# Reading an antibody interface, edit by edit

The target is an Activator of Hsp90 ATPase homologue 1/2-like C-terminal domain-containing protein.

Target sequence: MVNYVINAPPGIQEFIITRIFNESRGIVFKTVTDPLLVPQWWGPSRLTTKVHKMVVTPGGSWRFLQWDEGGKEYGFHGVYHDVVIPDRLVYTMEFEGLPGHASLVIDKFTEQDRKTTMTSKTIFQSIEDRDQMLQWGMEEGTSETTKRLNELLAKNEFKNKLKKEGLLE

Starting antibody Fv: VH: QVQLVQSGAEVKKPGASVKVSCKASGYTITSYAINWVRQATGQGLEWMGWIIIRIDKAGYAQKFQGRVTMTRNTSISTAYMELSSLRSEDTAVYYCARYYRFVIGLGFGYWGQGTTVTVSS VL: QSVLTQPPSVSAAPGQKVTISCSGSSSNIGIFFVSWYQQLPGTAPKLLIYDADSRPSGIPDRFSGSKSGTSATLGITGLQTGDEADYYCGTLDLSGLPRTVFGGGTKLTVL

The predicted pose of the binder on its target:
């Protein structure tokens, strides 16, 4: 099930992805920042993902490696600049197959009616950089990662049920 | 299954316009650009331009600037290429194409069957 | 004019190996991965190789690709009469505004 919206206004070098999850923002934030969980949701399912490094603090670096079925390697890396648990992440992202085109990503997490809205703004160095992502199937990538993240959050249902029943407080 | 299905062959006179359609199925058309490539008989592949479906933005090869317009109608999952002021040199097979996969995959993995446009007096 | 240079023709006997070269520049093959296409007579091009050396689903491993510097190579082993076709390389080019460029094509004859 896919519940996301992409806003890519013409003439501006950014896009905004809004996702809604049936889960608390603390759990959503933990899920997207946990190096043990990232391989289960980050990127298309046809790729195997490993976390090379992921230091989720201001100034901390991150690097994810992916491989296709033929062993071709794809690398992504960046630096976290702001980490406000469970509200906000700010970090850079660079595809190593196209060096020199890093973007800035701003993730915001808000909770209402026991659902989390995650808004991810990506700011590119140019309109041309933003447009290349749209040409190359960025929306299909977004759809697949959103589906995988939803499926992973559903697997956490066991923990949520235990917390709910144990919180007869 | 991704499929691109194009409109049928066209015979045009010099000076006319032609509009070729490309209907996409098996994926969400806004996810990828549609590229247009033509091929005259016995000649190689010639890239004409692309359209970013989501934002209705096109970029054209310099040779076709001023004569080509690429558009789309997302409600029927269809892209269009219109070439105006036709000349006999525009006689060719016109293809729409899409990139194979996300994550830089720069190859055109999906092609329409081609639309033959014949320009003759 | 073709930005990418390919030999106009190559030939070999059934069962043999052939290679097809694609020469570009620092503004295209030197930056970007290369794709290869097979075009049988009267048909649309078919993707054989993407990202320089990867095969789409359904392409046999007797087709291979490689890239070095500003050049790319398509290799075909175990040639079959059905491999007789035109072969094109393609990539992105940044010498001006971003565009897709193709080689001029190579006609493979299986003798």
């Amino acid at each position: 099930m896919v519940n996301y919206v992409i806003n890519a206004p013409p003439g501006i070098q950014e896009f905004i992805i809004t996702r809604i999850f049936n889960e608390s923002r603390g759990i959503v934030f933990k899920t997207v920042t946990d190096p043990l969980l990232v391989p289960q949701w980050w990127g298309p399912s046809r790729l195997t993902t490993k976390v090379h490094k992921m230091v989720v603090t201001p100034g901390g670096s991150w690097r994810f490696l992916q491989w296709d079925e033929g062993g071709k390697e794809y690398g992504f890396h960046g630096v976290y600049h702001d980490v406000v648990i469970p509200d906000r992440l700010v970090y850079t992202m660079e595809f190593e197959g196209l060096p020199g085109h890093a973007s800035l990503v701003i993730d915001k997490f808000t909770e209402q009616d026991r659902k989390t809205t995650m808004t991810s703004k990506t700011i590119f160095q140019s309109i041309e950089d933003r447009d290349q992502m749209l040409q190359w199937g960025m929306e299909e990538g977004t759809s697949e990662t959103t589906k995988r993240l939803n499926e992973l959050l559903a697997k956490n249902e066991f923990k949520n049920k235990l917390k709910k029943e144990g919180l007869l407080e | 299954q991704v499929q691109l299905v194009q409109s049928g062959a066209e015979v045009k006179k010099p000076g006319a316009s032609v509009k070729v359609s490309c209907k996409a199925s098996g994926y969400t058309i806004t996810s990828y650009a549609i590229n247009w490539v033509r091929q005259a008989t016995g000649q190689g592949l010639e890239w004409m331009g692309w359209i970013i479906i989501r934002i209705d933005k096109a970029g054209y090869a310099q040779k076709f600037q001023g004569r080509v317009t690429m558009t789309r109608n997302t409600s029927i999952s269809t892209a269009y290429m219109e070439l105006s002021s036709l000349r006999s040199e525009d006689t060719a097979v016109y293809y729409c194409a899409r990139y194979y996969r996300f994550v830089i995959g720069l190859g055109f993995g999906y092609w329409g069957q081609g639309t033959t446009v014949t320009v003759s007096s | 004019q073709s930005v990418l240079t390919q030999p106009p023709s190559v030939s070999a006997a059934p069962g043999q190996k052939v290679t097809i070269s694609c020469s570009g520049s620092s503004s295209n093959i030197g930056i970007f991965f290369v794709s290869w296409y097979q075009q049988l007579p009267g048909t649309a091009p078919k993707l054989l190789i993407y990202d320089a050396d990867s095969r789409p689903s359904g392409i046999p491993d007797r087709f291979s690709g490689s890239k070095s510097g500003t050049s790319a190579t398509l290799g075909i082993t175990g040639l079959q009469t059905g491999d007789e076709a035109d072969y094109y390389c393609g990539t992105l080019d940044l010498s001006g505004l971003p565009r897709t460029v193709f080689g001029g094509g190579t006609k493979l004859t299986v003798l």

Numbering runs sequentially along each chain. The heavy-chain loops gather around the largely helical target stretch from Asp131 to Glu140, while the light chain reaches target Lys72, Tyr74, Leu98 and Trp136. All structures and effects on binding here are computed, not measured. Each step edits the baseline, the best design so far.

## Step 1

Q: What does heavy W50L do in CDR-H2?

A: It is predicted to diminish binding sharply. Heavy Trp50 rests against target Gln135, and leucine probably cannot replace that broad ring. The variant has no reliable pose to confirm this.

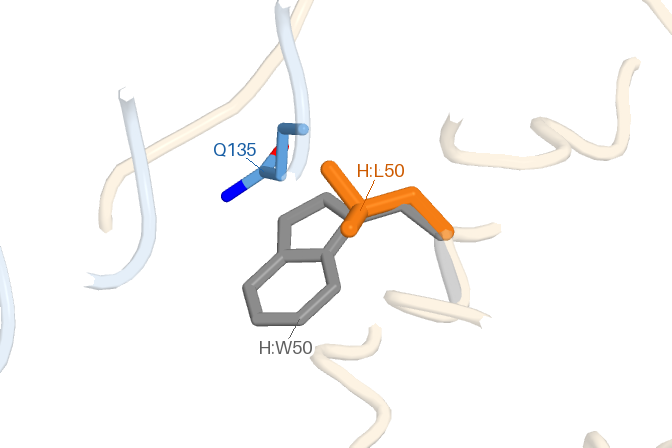
Heavy W50L on the earlier pose near target Gln135, with the old side chain gray, the new orange and target residues blue. Dashes in these pictures mark polar contacts in a single prediction; the text goes by what most predictions agree on, which may be fewer bonds.

## Step 2

Q: How does heavy I104K fare in CDR-H3?

A: It is computed to be very unfavorable. Heavy Ile104 touches target Phe95 and Trp136, so lysine would likely bring an unpaired charge into an aromatic patch.

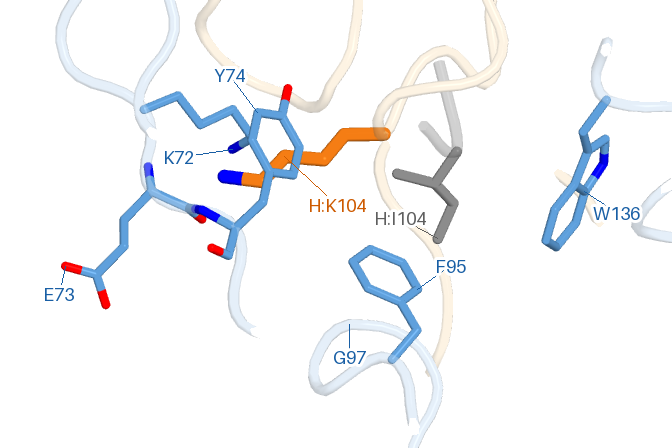
Heavy I104K on the earlier pose, with target Tyr74, Phe95 and Trp136.

## Step 3

Q: What follows from heavy Y32S in CDR-H1?

A: Predicted binding diminishes greatly. Heavy Tyr32 lies against target Trp136, Gly137 and Glu140, hydrogen-bonding to the last. Serine keeps a hydroxyl but is presumably too short for either job.

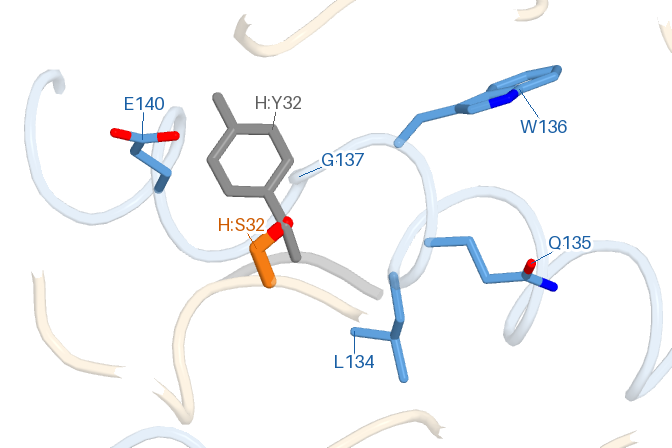
Heavy Y32S beside target Trp136, Gly137 and Glu140.

## Step 4

Q: What happens with heavy I104V and light D51Y/S54E?

A: Together they are computed to be strongly unfavorable. Valine shortens the side chain facing target Phe95 and Trp136. In CDR-L2, tyrosine replaces an aspartate that contacts target Lys72 and hydrogen-bonds to Tyr74, while glutamate adds charge near target Asp68. Any of these could be responsible.

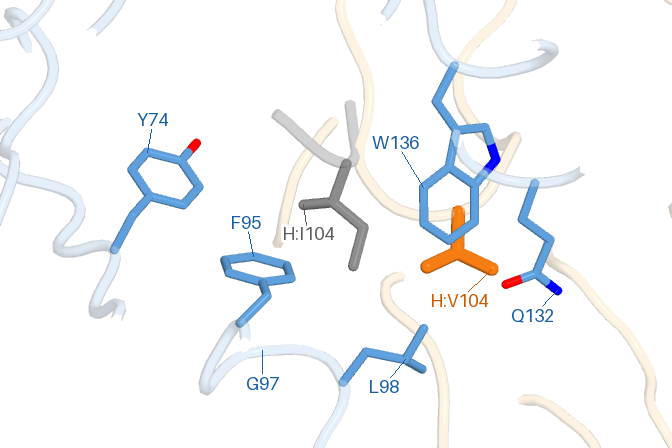
Heavy I104V on the earlier pose, with target Phe95 and Trp136.

## Step 5

Q: What is the effect of light F33R in CDR-L1?

A: It is predicted to diminish binding severely. Light Phe33 has no persistent contact with the target, so contacts do not explain the loss.

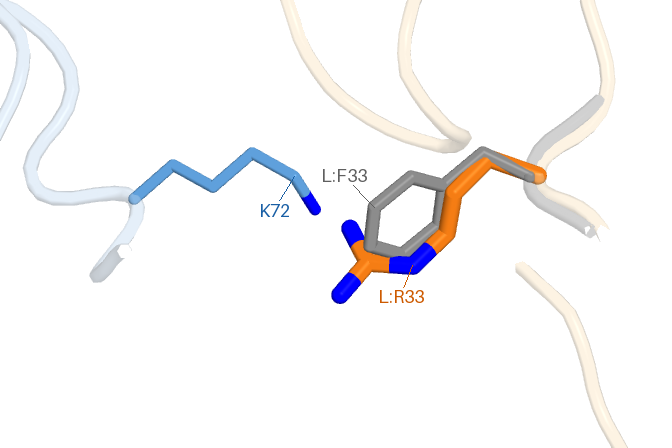
Light F33R on the earlier pose, near target Lys72.

## Step 6

Q: How does heavy Y99L in CDR-H3 compare with the baseline?

A: It is computed to be unfavorable. Heavy Tyr99 leans on target Gln135 and Trp136, where a flat aromatic ring may fit better than branched leucine.

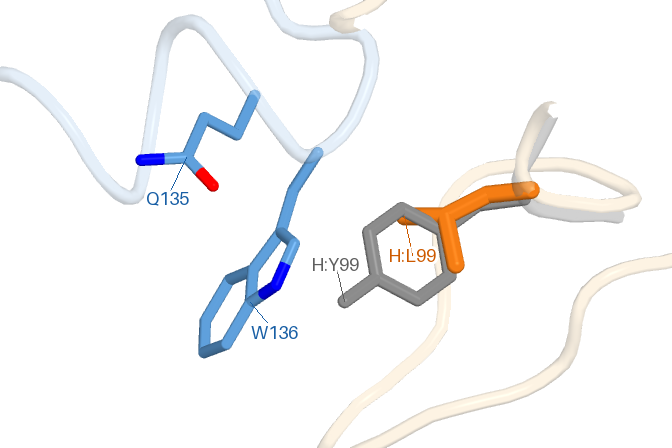
Heavy Y99L beside target Gln135 and Trp136.

## Step 7

Q: What does light S54D do alone?

A: It is predicted to diminish binding greatly. Light Ser54 only grazes target Asp68 and Lys72. A larger, charged side chain might disturb this charged neighborhood, though such faint contacts explain little.

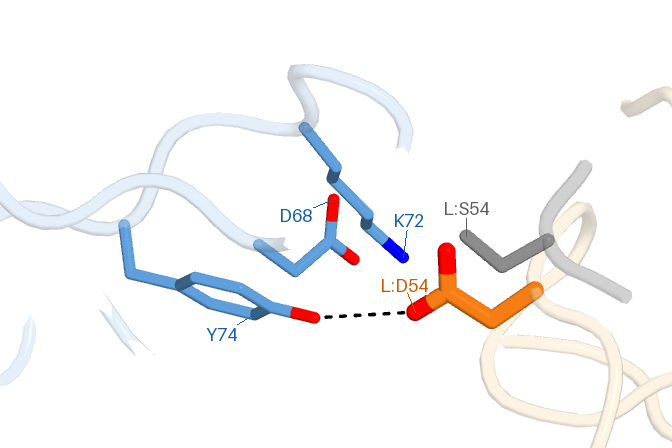
Light S54D near target Asp68, Lys72 and Tyr74.

## Step 8

Q: What about heavy S31K with light D51Q/S54E?

A: The set is computed to be highly unfavorable. Lysine adds bulk where heavy Ser31 meets target Glu140, glutamine removes a negative charge beside target Lys72, and light position 54 again becomes acidic. Their effects cannot be separated.

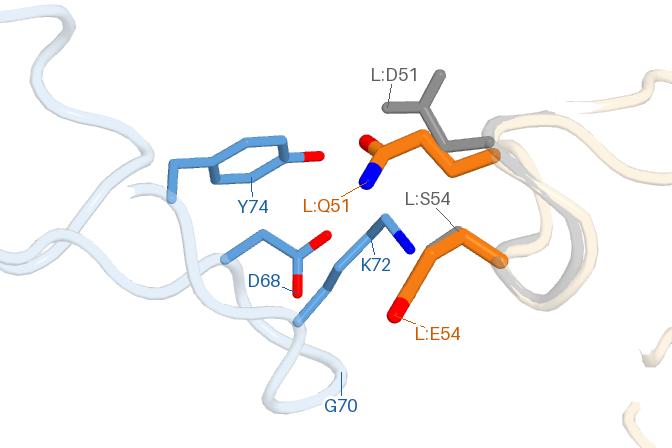
Light D51Q/S54E on the earlier pose, with target Asp68, Lys72 and Tyr74.

## Step 9

Q: How does heavy F102K fare in CDR-H3?

A: Predicted binding diminishes steeply. Heavy Phe102 nestles against target Met133, Gly137, Met138 and Gly141. Methionines and glycines offer a charge little compensation, which probably disfavors lysine.

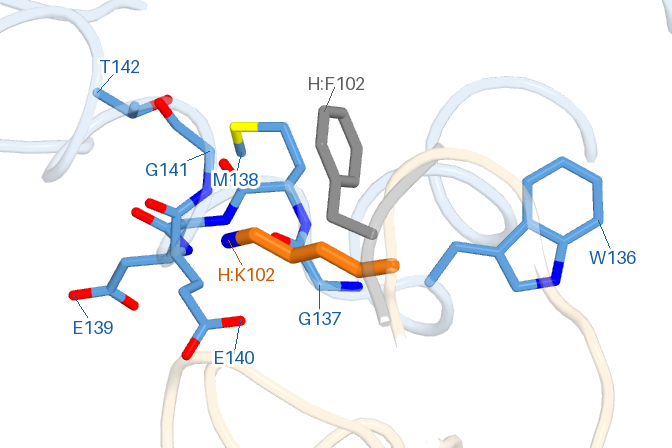
Heavy F102K on the earlier pose, with target Gly137, Met138 and Gly141.

## Step 10

Q: What does heavy V103L do next door?

A: It is predicted to boost binding and becomes the baseline. Valine touches target Pro44 and Tyr74, whereas leucine settles among Phe76, Phe95, Met133 and Trp136 and makes a backbone hydrogen bond with Trp136. Filling this hydrophobic pocket apparently outweighs losing the hydrogen bond from heavy Phe102's backbone to target Arg46.

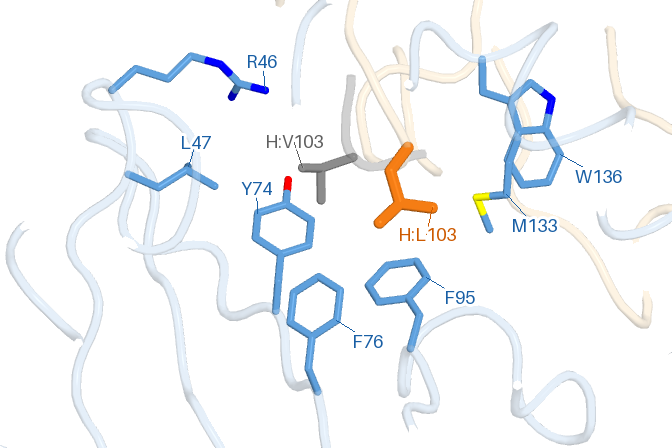
Heavy V103L among target Phe76, Phe95, Met133 and Trp136.

## Step 11

Q: What comes of heavy Y99F with light L97I/R99K?

A: The set is computed to be strongly favorable, and all three edits carry forward. Heavy Phe99 keeps the ring against target Trp136 but sheds the hydroxyl and the Gln135 contact. Neither CDR-L3 position steadily touches the target, before or after. Elsewhere, heavy Phe102 gains contact with target Met133, and heavy Lys57 stops packing against Asp131. No single edit can take the credit.

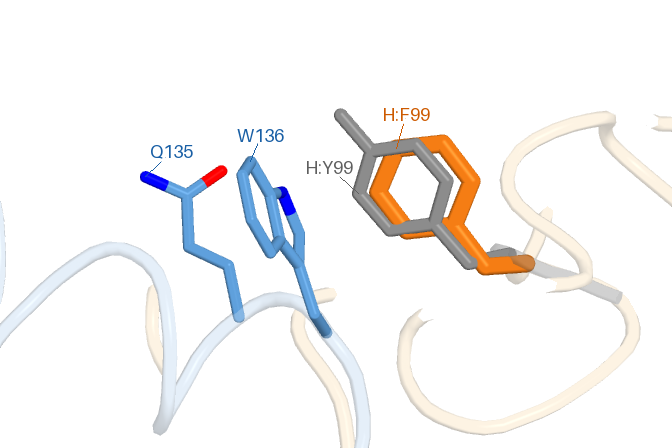
Heavy Y99F beside target Gln135 and Trp136.

## Step 12

Q: How do heavy I52L/L103I and light D53E fare?

A: They are predicted to diminish binding sharply. Heavy Leu52 retains contact with target Asp131, Leu134 and Gln135, and light Glu53 keeps the salt bridge to target Lys72. However, heavy Ile103 no longer packs against target Met133 or Trp136, despite a backbone hydrogen bond to the latter, and heavy Ile55 loses target Leu134. Looser packing is a plausible cause.

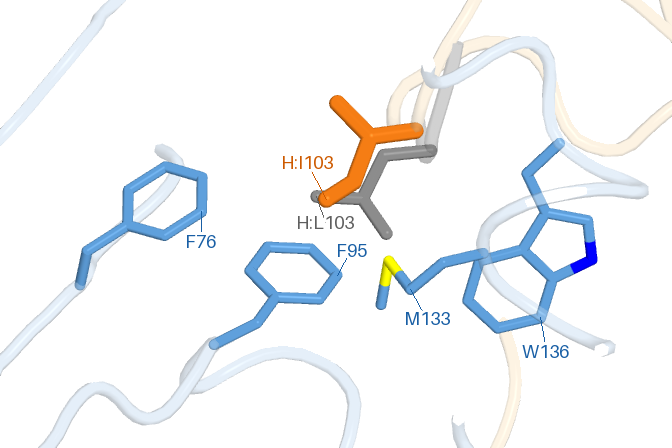
Heavy L103I with target Phe76, Phe95, Met133 and Trp136.

## Step 13

Q: What if heavy L103V restores the starting residue?

A: It is computed to be very unfavorable. Valine keeps target Phe95 but loses Phe76, Met133 and Trp136. Heavy Phe102 regains its bond to target Arg46 while losing Trp136. This isolated edit suggests that leucine's reach matters.

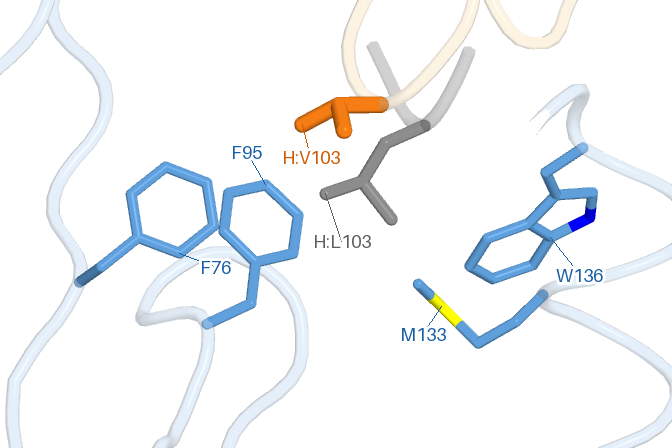
Heavy L103V with target Phe76, Phe95, Met133 and Trp136.

## Step 14

Q: What happens with heavy R54H and light S54K/L92V?

A: Predicted binding diminishes greatly. Heavy Arg54 contacts target Ile6 and forms a salt bridge with Glu139, which shorter, mostly neutral histidine is unlikely to preserve. The light edits add charge near target Lys72 and trim a side chain touching Trp136, so they may contribute too.

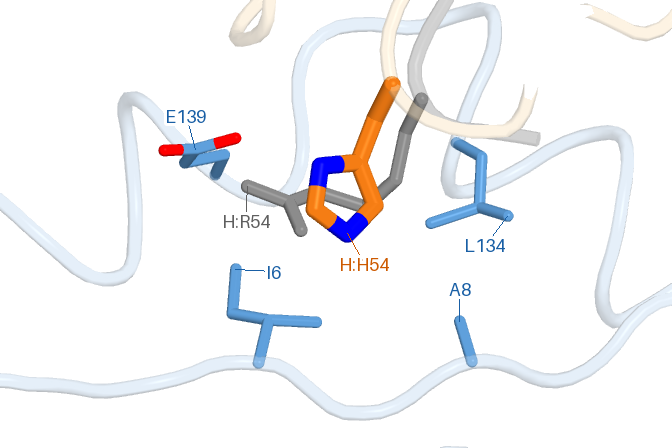
Heavy R54H on the earlier pose, with target Ile6, Leu134 and Glu139.

## Step 15

Q: What is the result of heavy F102L/I104L/L106K?

A: It is computed to be highly unfavorable. The edits remove the ring against target Met133 and Met138, reshape the side chain beside Leu47, Tyr74 and Phe95, and place a charge by Trp136. Each could disrupt hydrophobic packing, but no dependable pose shows which does.

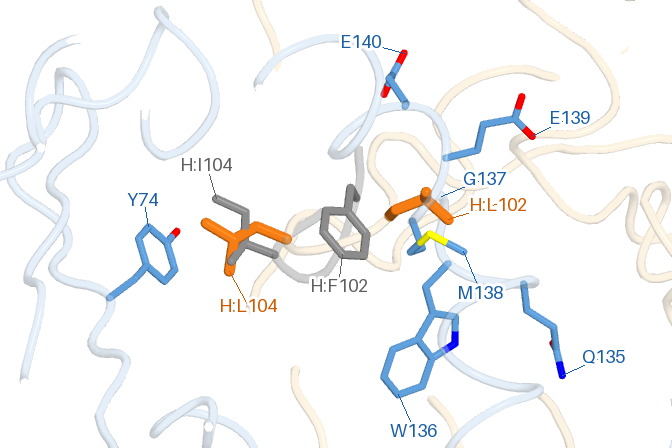
Heavy F102L/I104L on the earlier pose, with target Tyr74, Trp136 and Met138.

## Step 16

Q: What does light I31R do in CDR-L1?

A: It is predicted to boost binding and joins the baseline. Isoleucine merely brushes target Leu98, and arginine makes no lasting contact. Salt bridges appear elsewhere, from heavy Arg101 to target Glu69 and from light Asp51 to target Lys72, so the benefit may be indirect.

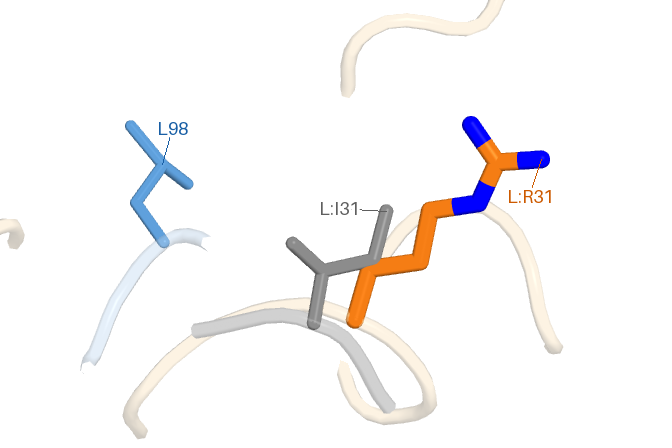
Light I31R near target Leu98.

## Step 17

Q: How does light L92I fare in CDR-L3?

A: It is computed to be roughly neutral, and the baseline keeps leucine. Both isomers touch target Trp136. Light Phe32 gains contact with that tryptophan, while heavy Ser31 loses a backbone hydrogen bond to target Gly137, perhaps an even trade.

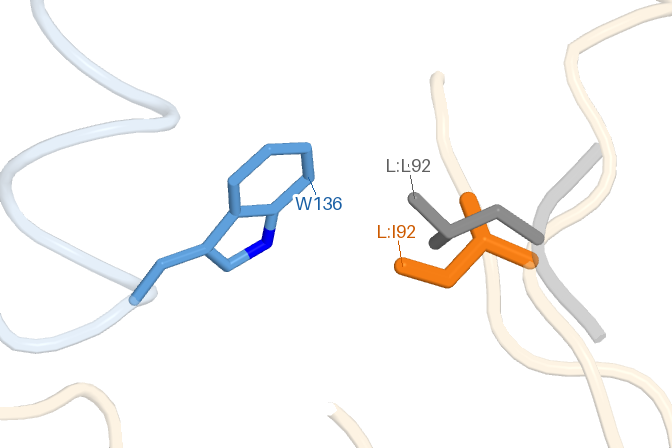
Light L92I beside target Trp136.

## What this target wants

The best design carries heavy Y99F/V103L and light I31R/L97I/R99K, and is predicted to bind far better than the start.

Final sequence: VH: QVQLVQSGAEVKKPGASVKVSCKASGYTITSYAINWVRQATGQGLEWMGWIIIRIDKAGYAQKFQGRVTMTRNTSISTAYMELSSLRSEDTAVYYCARFYRFLIGLGFGYWGQGTTVTVSS VL: QSVLTQPPSVSAAPGQKVTISCSGSSSNIGRFFVSWYQQLPGTAPKLLIYDADSRPSGIPDRFSGSKSGTSATLGITGLQTGDEADYYCGTLDLSGIPKTVFGGGTKLTVL

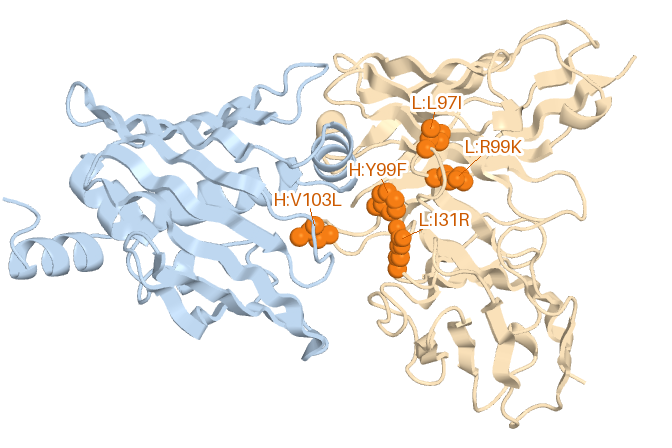
The final complex, with the target pale blue, the binder pale orange and side chains differing from the start as orange spheres.

The predictions favor a hydrophobic core around target Trp136: aromatic rings at heavy 32, 50, 99 and 102, leucine at heavy 103 reaching target Phe76, Phe95 and Met133, isoleucine at heavy 104, and leucine or isoleucine at light 92.

Around that core, the favored design pairs heavy Arg54, Lys57 and Arg101 with target Glu139, Asp131 and Glu69, respectively, and light Asp51 and Asp53 with target Lys72, although no step tests these residues alone. Light Arg31 and Phe33 are preferred even without steady target contact.

The predictions argue against lysine at heavy 102 or 104, smaller nonaromatic replacements for the core rings, a beta-branched residue at heavy 103, and aspartate, possibly any charge, at light 54.